# Antibody Fv variants against a clostridial carrier domain-containing protein

The target was a carrier domain-containing protein from Clostridia, possibly a single domain of the full protein. Its binding site combined several helical segments with the adjoining loops.

Target sequence: MGYQDDYVMRTISDLVRAIARLVLGKSDIDYDLPEDEDKYTDLDRVYKRLKDLVDEGNINDAENLLTDELDTDSLDCLEMALTFYMYLNQLKDEELYTANYSREEIVDGINSVCAEYGISGFEHFVDTTMV

Starting Fv: VH: EVQLVQSGAEVKKPGSSVKVSCKASGYTSKWYIFSWVRQAPGQGLEWMGEILGILGIPYYAQKFQGRVTITADESTSTAYMELSSLRSEDTAVYYCARDDDLDVAFGYWGQGTLVTVSS VL: NFMLTQPHSVSESPGKTVTISCTRSSGNSDSYDFQWYQQRPGSAPTTVIYRTSDRPSGVPDRFSGSIDSSSNSASLTISGLKTEDEADYYCQSSAKGTIQLVFGGGTKLTVL

Folding the sequences together gives this model.
């Protein structure tokens, strides 16, 4: 039961790492909020709001806010978006379902963000890498 | 352990193309990147581009955009780099490198292929 | 244009410590990984440091990597120098927000 879900979680992590490596030139994403709120950028304020919505159980509202705030001219914003989906991927299936969300929607969300940036080639990543 | 074996040295005329192969042997993971790096005589290392082998997604250095084509054949664990419109300045040793861990580190290096461009 | 700057050459005696710097022209060093490669004459490069400070299996712990955020640079440090450490050393990192991987110009280490 749980080992299939663990495989999907690892495949999502691999998808994010592949995008980070090939699009961002990084071994992995490493975006996080500064410790000092006085140093928050506009991007940091958006991400803080996204995390707060997720922690409140409002995942669909968080994803809607991300979509509204996405800046396709900013690769830093792309990295923040990927960080958001990795935050969702750390949640258990039960937490996702309670929020009317699913692990499959994480993949759909990542692909939708890629499409907004004009990034192609990853649309079949999960199908290609899963048995 | 991965071992990379490249095709042999080549002598080319200006304006022609060269295609260098790089075959990997040994254990491979699902997530591997072939990279191409060249070194002109007495000069430093220069990144040319890379490919994520399983998905066939190539990325090129801006300097070589339009002249370089990187491909991979997963069934044979072989990557190819083709450089067109050759000039004497393209005389170099061409290395392939590979990493099976999606790192920006080039964990395994081929032996190098000397390409000489002369008229 | 993004660049990584290294000293052209360094030298030091066996048993001593040498540090080779690698300075980014743009983007914070804290946000990007640095790799270091050793190349002996006539040989392919080999990786001695990746992810800024990690050593591949088989690389001795006298090789270490670090970041100096104030100078926007990375460093390769080789302690207990041996004559076999005489080689060219290249740093590598990426330009900000792109997959453009860049090598430094290389540093020739002479062990006298």
């Amino acid at each position: 039961m749980g080992y299939q879900d663990d495989y999907v979680m690892r495949t999502i992590s691999d998808l994010v790492r592949a995008i980070a490596r090939l699009v961002l030139g990084k071994s992995d994403i490493d975006y996080d909020l500064p410790e000092d709120e006085d140093k928050y950028t506009d991007l940091d304020r958006v991400y803080k709001r996204l995390k707060d919505l997720v922690d409140e159980g409002n995942i669909n509202d968080a994803e809607n806010l991300l979509t509204d705030e996405l800046d396709t001219d900013s690769l830093d914003c792309l990295e923040m978006a990927l960080t958001f989906y990795m935050y969702l991927n750390q949640l258990k299936d039960e937490e996702l379902y309670t929020a009317n969300y699913s692990r499959e929607e994480i993949v759909d969300g990542i692909n939708s963000v890629c499409a907004e940036y004009g990034i192609s080639g990853f649309e079949h990543f999960v199908d290609t890498t899963m048995v | 352990e991965v071992q990379l074996v490249q095709s042999g040295a080549e002598v080319k005329k200006p304006g022609s193309s060269v295609k260098v192969s790089c075959k990997a042997s040994g254990y491979t993971s699902k997530w591997y990147i072939f990279s191409w790096v060249r070194q002109a005589p007495g000069q430093g290392l220069e990144w040319m581009g890379e490919i994520l082998g399983i998905l066939g997604i190539p990325y090129y250095a801006q300097k070589f955009q339009g002249r370089v084509t990187i491909t991979a054949d997963e069934s044979t664990s072989t990557a190819y780099m083709e450089l067109s419109s050759l000039r004497s300045e393209d005389t170099a040793v061409y290395y392939c490198a590979r990493d099976d861990d999606l790192d920006v580190a080039f964990g395994y290096w081929g032996q190098g292929t000397l390409v000489t461009v002369s008229s | 244009n993004f660049m990584l700057t290294q000293p052209h050459s360094v030298s030091e005696s066996p048993g001593k410590t040498v540090t080779i710097s690698c300075t980014r022209s743009s983007g914070n060093s804290d946000s990007y990984d640095f790799q270091w490669y050793q190349q002996r004459p006539g040989s392919a490069p080999t990786t001695v440091i990746y992810r800024t400070s990690d050593r591949p299996s088989g690389v001795p712990d006298r090789f270490s990597g670090s970041i100096d955020s104030s100078s926007n640079s990375a460093s390769l440090t080789i302690s207990g120098l041996k004559t076999e450490d005489e080689a060219d050393y290249y740093c590598q990192s990426s330009a900000k927000g792109t997959i453009q991987l860049v090598f430094g110009g290389g540093t020739k280490l002479t062990v006298l």

At the site, a helix carrying Asp14, Arg17, Ala18, Arg21, Leu22, Val23 and Leu24 led into a loop running from Gly25 to Asp28. Flanking it were Leu75, Asp76 and Glu79, and a stretch from Gly121 to Thr129 that included Phe122 and Phe125.

All structures and binding effects described here were computed rather than measured. Binder residues carry the label VH or VL, and unlabelled residues belong to the target. Numbering is sequential along each chain and follows no antibody scheme. Each design was built on and compared with the parent sequence, meaning the best design up to that point.

## The Ser27 loop and the helix before it

In our computational screen, VL Asp33Glu was predicted to strengthen binding. The aspartate in CDR-L1 had only grazed Ser27, whereas glutamate hydrogen-bonded to both its backbone and its side chain and lay against Lys26. The extra methylene probably gave the carboxylate the reach it needed. Elsewhere, VL Gly97 gained a backbone hydrogen bond with Val23, while VH Lys30 and VH Val104 lost packing contacts. This design became the parent sequence.

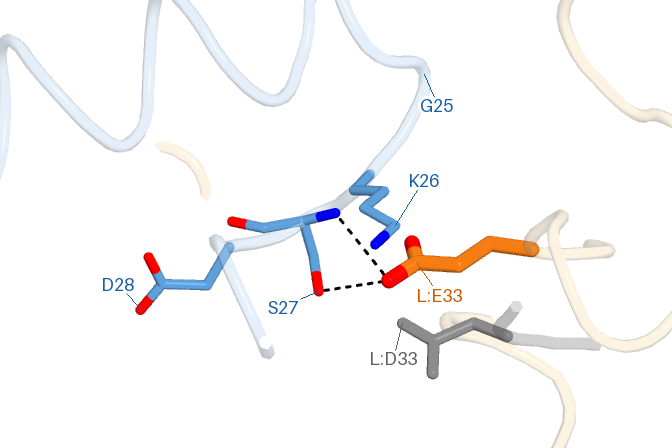
VL Asp33Glu beside Gly25, Lys26, Ser27 and Asp28, with the old side chain in gray, the new one in orange and target residues in blue. Throughout, dashed lines are the polar contacts of just the one model drawn; some don't hold up in repeat predictions, and the text doesn't count them.

Given VH Trp31Asp, the binder was expected to bind the target much as before. The CDR-H1 tryptophan had hydrogen-bonded to Asp14 and rested against it and Phe125; aspartate made no lasting contact. New packing by VH Ile33 on Leu22, VH Leu52 on Phe122 and VH Leu102 on Asp14 may have compensated. The parent sequence was kept.

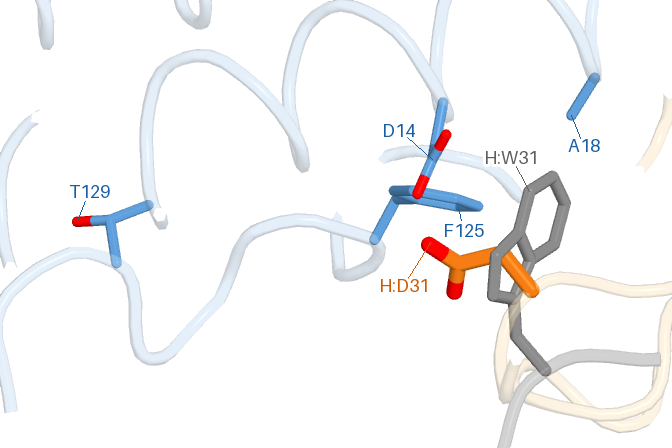
VH Trp31Asp with Asp14, Ala18, Phe125 and Thr129.

The design VH Asp99Arg + VL Ile99Ser was a large predicted regression from the parent sequence. VH Asp99 in CDR-H3 had formed a salt bridge with Arg21, and VL Ile99 in CDR-L3 had packed against Leu22. The variant could not be placed reliably on the target, so its contacts were unknown. Charge repulsion and the loss of a hydrophobic contact were both plausible causes, and the paired design could not separate them. Neither substitution was kept.

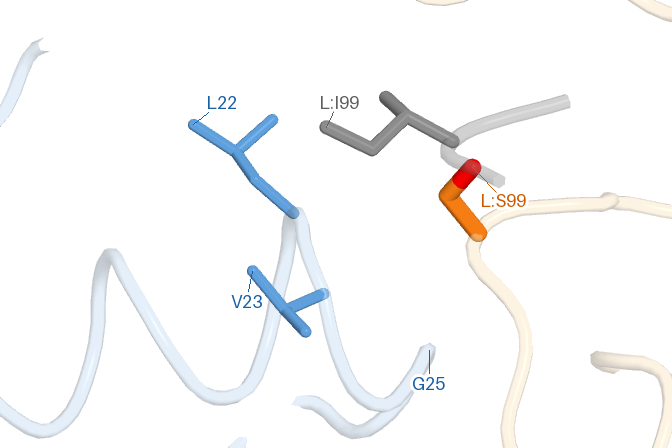
VL Ile99Ser with Leu22, Val23 and Gly25.

Modelled binding by the VH Leu102Trp + VL Thr98Pro variant surpassed that of the parent sequence. In CDR-H3, tryptophan covered Arg17, Ala18 and Arg21 as leucine had, although the backbone hydrogen bonds from VH positions 101 and 102 to Arg17 disappeared. VH Lys30 gained one to the Thr129 backbone. VL position 98 made no persistent contact in either form. A broader ring against the helix or a stiffer CDR-L3 could have helped, and both substitutions were carried forward.

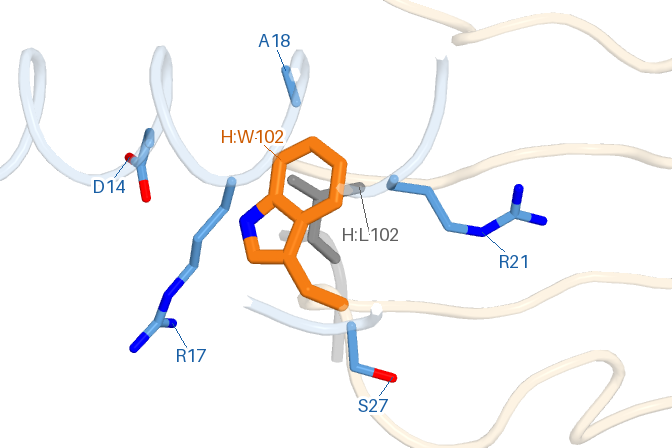
VH Leu102Trp with Asp14, Arg17, Ala18, Arg21 and Ser27.

For the VL Arg51Tyr variant, predicted affinity declined. Both side chains lay against Ser27 from CDR-L2, so the local contact did not explain the result. The cost may have arisen in CDR-L3, where VL Lys96 left Leu24 and VL Gly97 lost its bond with Val23, although VL Lys96 also escaped the like charge of Lys26. The substitution was dropped.

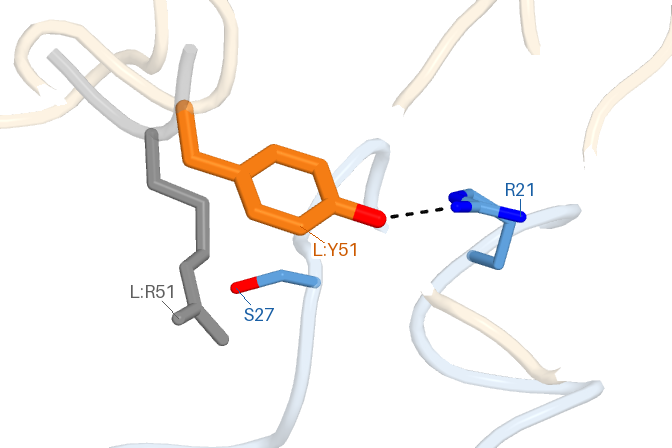
VL Arg51Tyr with Arg21 and Ser27.

In the screen, VH Ile33Gln was predicted to weaken binding. The CDR-H1 isoleucine had packed against Arg21, while glutamine only brushed Arg21 and Leu22. The salt bridge from VH Glu50 to Arg21 and the contact of VL Lys96 with Leu24 also went, though VH Trp102 gained a hydrogen bond to Asp14. Isoleucine, which was retained, may have helped hold Arg21 in position for its acidic partner.

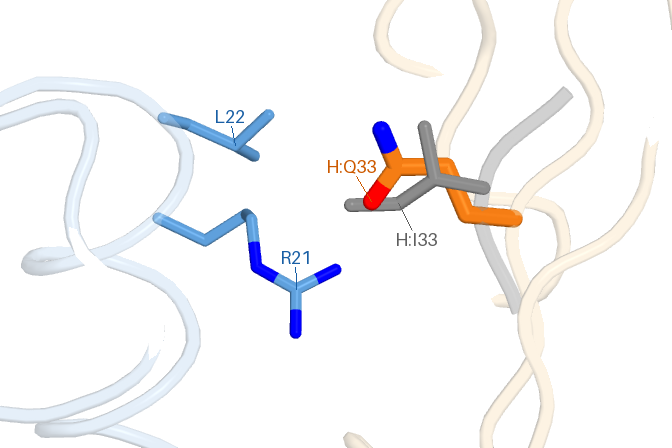
VH Ile33Gln with Arg21 and Leu22.

With VL Glu33Asn, the binder was expected to bind the target far worse. The shorter, neutral asparagine scarcely reached Ser27, losing both hydrogen bonds and the packing on Lys26. VL Arg51 also left Ser27, and VH Trp31 lost its bond to Asp14. New polar contacts elsewhere with Gly25, Ser27 and Asp76 apparently did not compensate. Together with the aspartate result, this suggested that length mattered here, perhaps along with charge. Glutamate stayed.

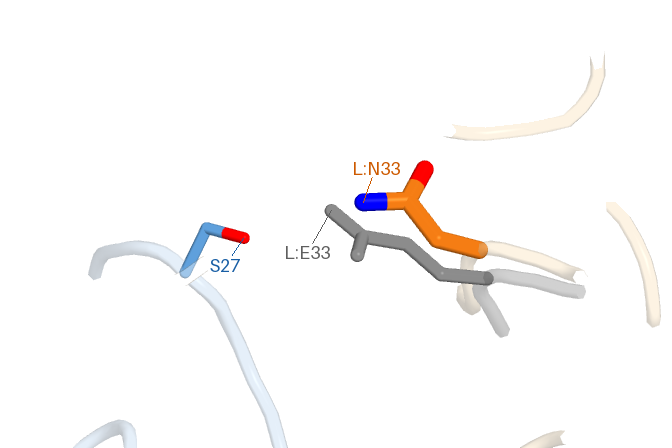
VL Glu33Asn near Ser27, with the old binder superimposed on the new pose.

## The flanks around Phe122, Asp14 and Leu75

The design VH Ile57Gln + VH Asp103Gln + VL Ser94Tyr showed essentially no predicted change from the parent sequence. In CDR-H2, VH Gln57 gave up packing on Gly121 and Phe122 for a marginal contact with Gly121. VH Gln103 just reached Ser27, where aspartate had had no stable partner, and VL Tyr94 turned a glancing contact with Gly25 into packing. VH Val104 gained contacts with Arg21 and Ser27, but VL Gly97 lost its bond with Val23. Gains and losses may have cancelled, and none of the substitutions was kept.

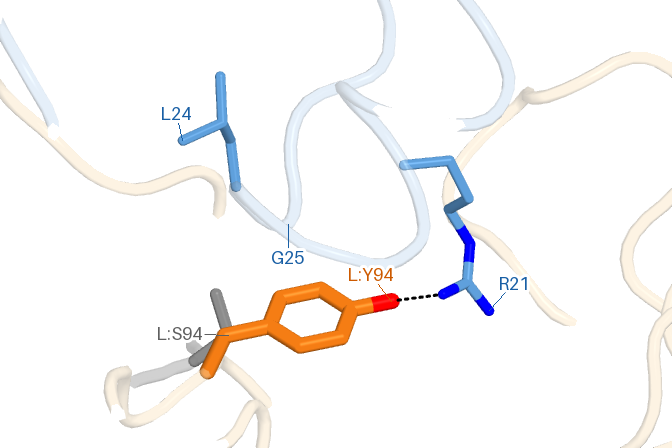
VL Ser94Tyr with Arg21, Leu24 and Gly25.

Computed binding by the VH Ile57Thr variant resembled that of the parent sequence. The smaller threonine lost the packing on Gly121 and Phe122, and nothing else changed, which suggested that this contact contributed little. The parent sequence stood.

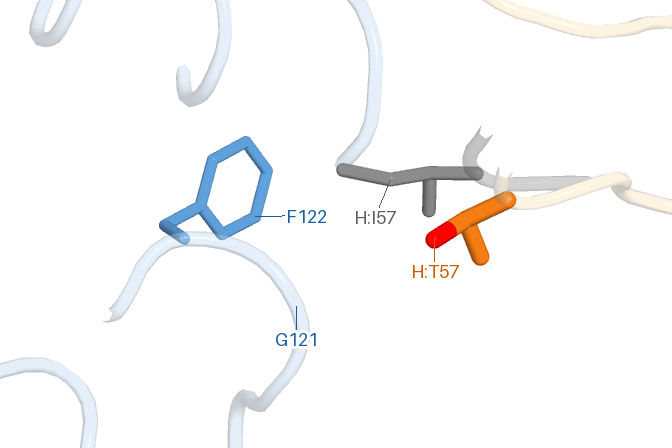
VH Ile57Thr with Gly121 and Phe122.

For the VH Trp31Arg variant, modelled affinity fell. Arginine formed a salt bridge with Asp14, but it sat close to Arg10 and gave up the ring's contacts with Phe125 and Thr129. VH Lys30 also lost its bond to Thr129. Because aspartate had been tolerated here in an earlier parent sequence, repulsion from Arg10 seemed a likelier cause than loss of the ring alone. Tryptophan was retained.

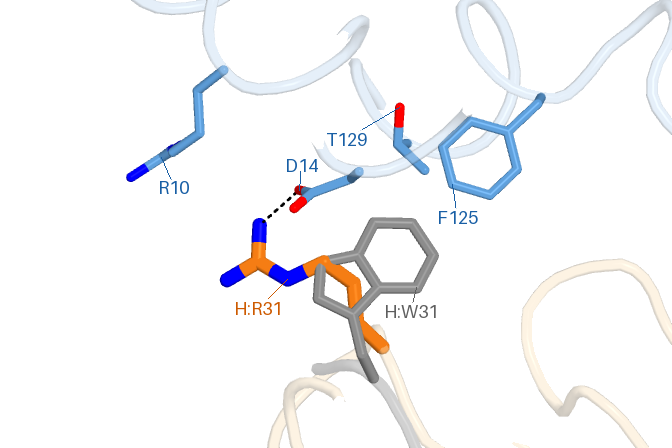
VH Trp31Arg with Arg10, Asp14, Phe125 and Thr129.

In the screen, VH Pro58Ala + VH Val104Phe + VL Lys96Arg was predicted to strengthen binding greatly. VH Val104 had made no lasting contact, whereas phenylalanine reached from CDR-H3 to Arg21, Gly25 and Lys26. In CDR-L3, VL Arg96 kept the lysine's packing on Leu24 and Leu75, remained near the like charge of Lys26, and added a salt bridge with Asp76. VH position 58 in CDR-H2 engaged the target in neither form.

Elsewhere, VH Asp101 regained its backbone bond to Arg17, VH Trp31 exchanged Asp14 for Thr128, and VH Ile54 also met Thr128. The aromatic packing and the salt bridge were both plausible contributors, but no substitution was tested alone. All three entered the parent sequence.

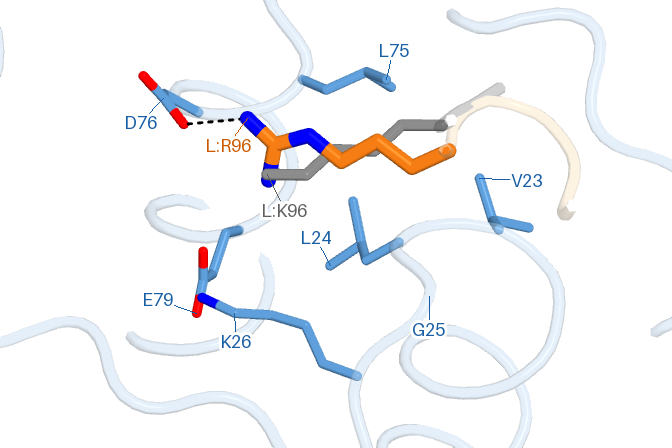
VL Lys96Arg with Val23 to Lys26, Leu75, Asp76 and Glu79.

Given VH Leu52His + VH Asp101Tyr + VL Gly97Arg, the binder was expected to bind the target worse. Each position kept its contact: VH His52 packed against Leu22, VH Tyr101 bonded through its backbone to Arg17, and VL Arg97 did so to Val23. The arginine also reached Leu75, Tyr117 and the Thr72 backbone, but neighbouring VL Arg96 traded its Asp76 salt bridge for a hydrogen bond to the Leu24 backbone, and VH Trp31 left Thr128. The lost bridge or a more polar group against Leu22 may have outweighed the additions. The design was set aside.

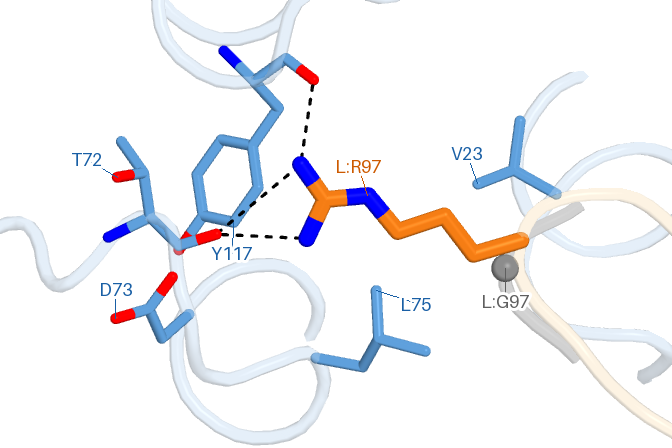
VL Gly97Arg with Val23, Thr72, Asp73, Leu75 and Tyr117.

## The Arg21 to Val23 surface and the Thr128 edge

The design VH Asp99Trp + VH Phe104Met was a predicted regression from the parent sequence. Tryptophan replaced the Arg21 salt bridge with a faint contact, and methionine held none of the phenylalanine's packing. VH Asp101 lost its bond to Arg17, VH Trp102 left Phe125, and VH Trp31 returned from Thr128 to Asp14. Both substitutions removed interactions with Arg21, so either could have been responsible. Neither was kept.

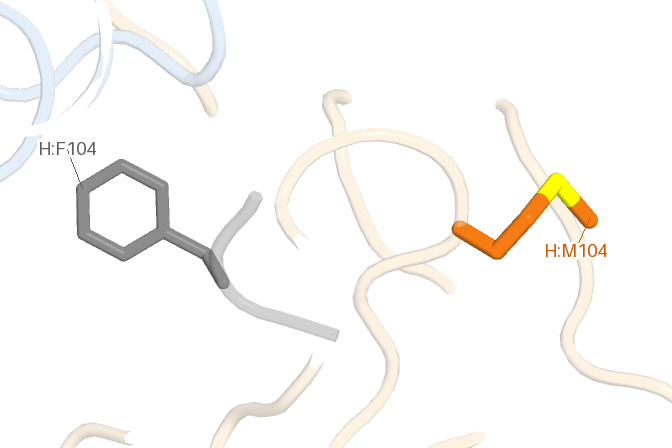
VH Phe104Met, with the old binder superimposed on the new pose and no target residue near enough to draw.

Predicted binding by the VH Lys30His variant was similar to that of the parent sequence. The CDR-H1 lysine had only skimmed Thr128, and histidine had no stable contact, while VH Leu55 picked up Phe122. The position seemed peripheral, and the parent sequence was unchanged.

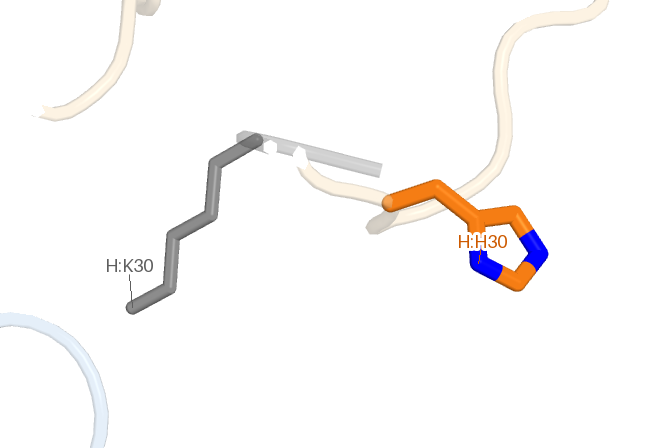
VH Lys30His, with the old binder overlaid on the new pose and no target residue within drawing range.

For the VL Gly97Phe + VL Pro98Ser variant, computed affinity declined sharply. Phenylalanine lay against Leu75, but the backbone hydrogen bond with Val23 was gone, and serine lost the proline's light touch on Leu22 and Val23. VL Arg96 left Leu24 and Leu75 while gaining a salt bridge with Glu79, and VH Trp31 left Thr128. Glycine and proline have unusual backbone preferences, so replacing both may have reshaped CDR-L3. The design was dropped.

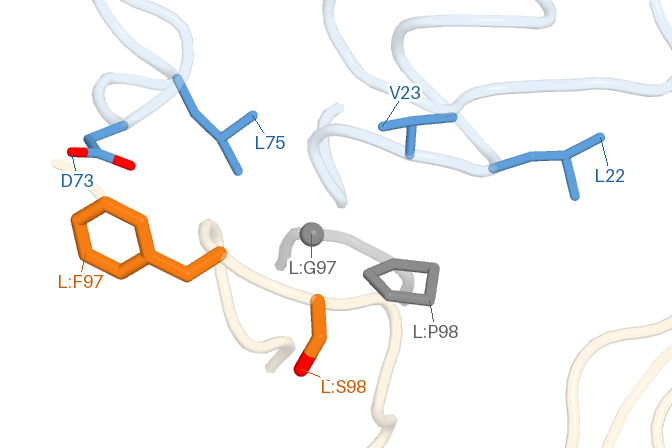
VL Gly97Phe + VL Pro98Ser with Leu22, Val23, Asp73 and Leu75.

In the screen, VH Asp99Tyr + VL Ser94His was predicted to weaken binding. Tyrosine packed against Arg21 and hydrogen-bonded to it in place of the salt bridge. Histidine bonded to the backbone of Gly25, which serine had hardly reached. Contacts from VH Trp31 to Thr128, VH Asp101 to Arg17 and VH Trp102 to Phe125 were lost. A neutral partner probably suited Arg21 less well than a carboxylate, although VH Asp99 was never replaced on its own. The parent sequence was kept.

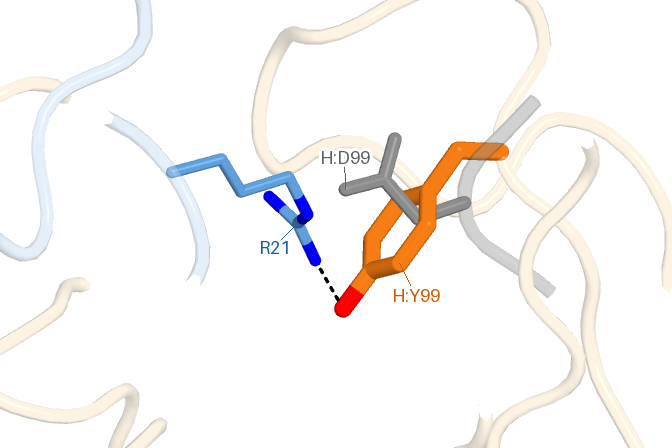
VH Asp99Tyr with Arg21.

With VH Trp102Phe + VL Arg51Leu, the binder was expected to bind the target about as well as before. Phenylalanine still covered Arg17, Ala18 and Arg21 but no longer reached Asp14 or Phe125, and leucine preserved the contact with Ser27. VL Glu33 lost its Lys26 packing and its bond to the Ser27 backbone. New interactions from VH Lys30 to Tyr7, VH Trp31 to Asp14 and VH Asp101 to Arg17 may have offset these losses. Neither substitution was adopted.

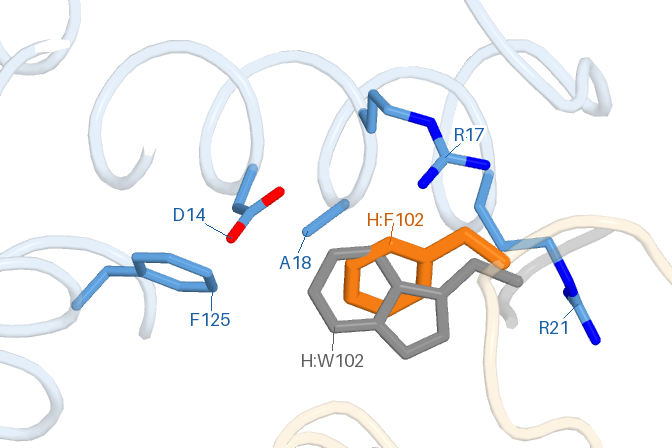
VH Trp102Phe with Asp14, Arg17, Ala18, Arg21 and Phe125.

## The whole interface

The best design overall carried VH Pro58Ala + VH Leu102Trp + VH Val104Phe + VL Asp33Glu + VL Lys96Arg + VL Thr98Pro. It was predicted to bind far better than the starting Fv, and its interface was modelled with confidence.

Final Fv: VH: EVQLVQSGAEVKKPGSSVKVSCKASGYTSKWYIFSWVRQAPGQGLEWMGEILGILGIAYYAQKFQGRVTITADESTSTAYMELSSLRSEDTAVYYCARDDDWDFAFGYWGQGTLVTVSS VL: NFMLTQPHSVSESPGKTVTISCTRSSGNSDSYEFQWYQQRPGSAPTTVIYRTSDRPSGVPDRFSGSIDSSSNSASLTISGLKTEDEADYYCQSSARGPIQLVFGGGTKLTVL

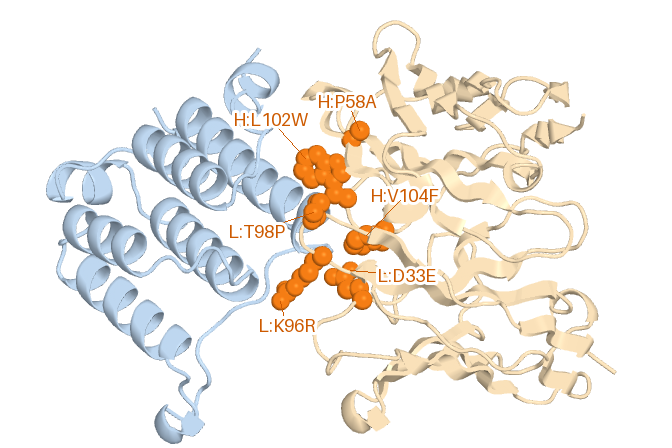
The final complex, with the target in pale blue, the binder in pale orange and side chains that differ from the start as orange spheres.

The predictions favored a binder that surrounded Arg21, with carboxylates at VH Glu50 and VH Asp99, a nonpolar side chain at VH Ile33, and aromatic rings at VH positions 102 and 104. Beside these, VH Leu52, VH Tyr59 and VL Ile99 gave Leu22 hydrophobic cover. At the Ser27 loop, single substitutions clearly favored glutamate at VL position 33 over shorter side chains. In CDR-L3, the favored combination was VL Arg96 spanning Leu24, Leu75 and Asp76, followed by VL Gly97, bonded to the Val23 backbone, and VL Pro98. The evidence for both CDR3 loops came from combined substitutions.

VH positions 30 and 57 tolerated the changes tried. The predictions disfavored glutamine at VH position 33, arginine at VH position 31 near Arg10, tyrosine at VL position 51, and every design that replaced VH Asp99 or VL Gly97, even where the replacement made new contacts of its own.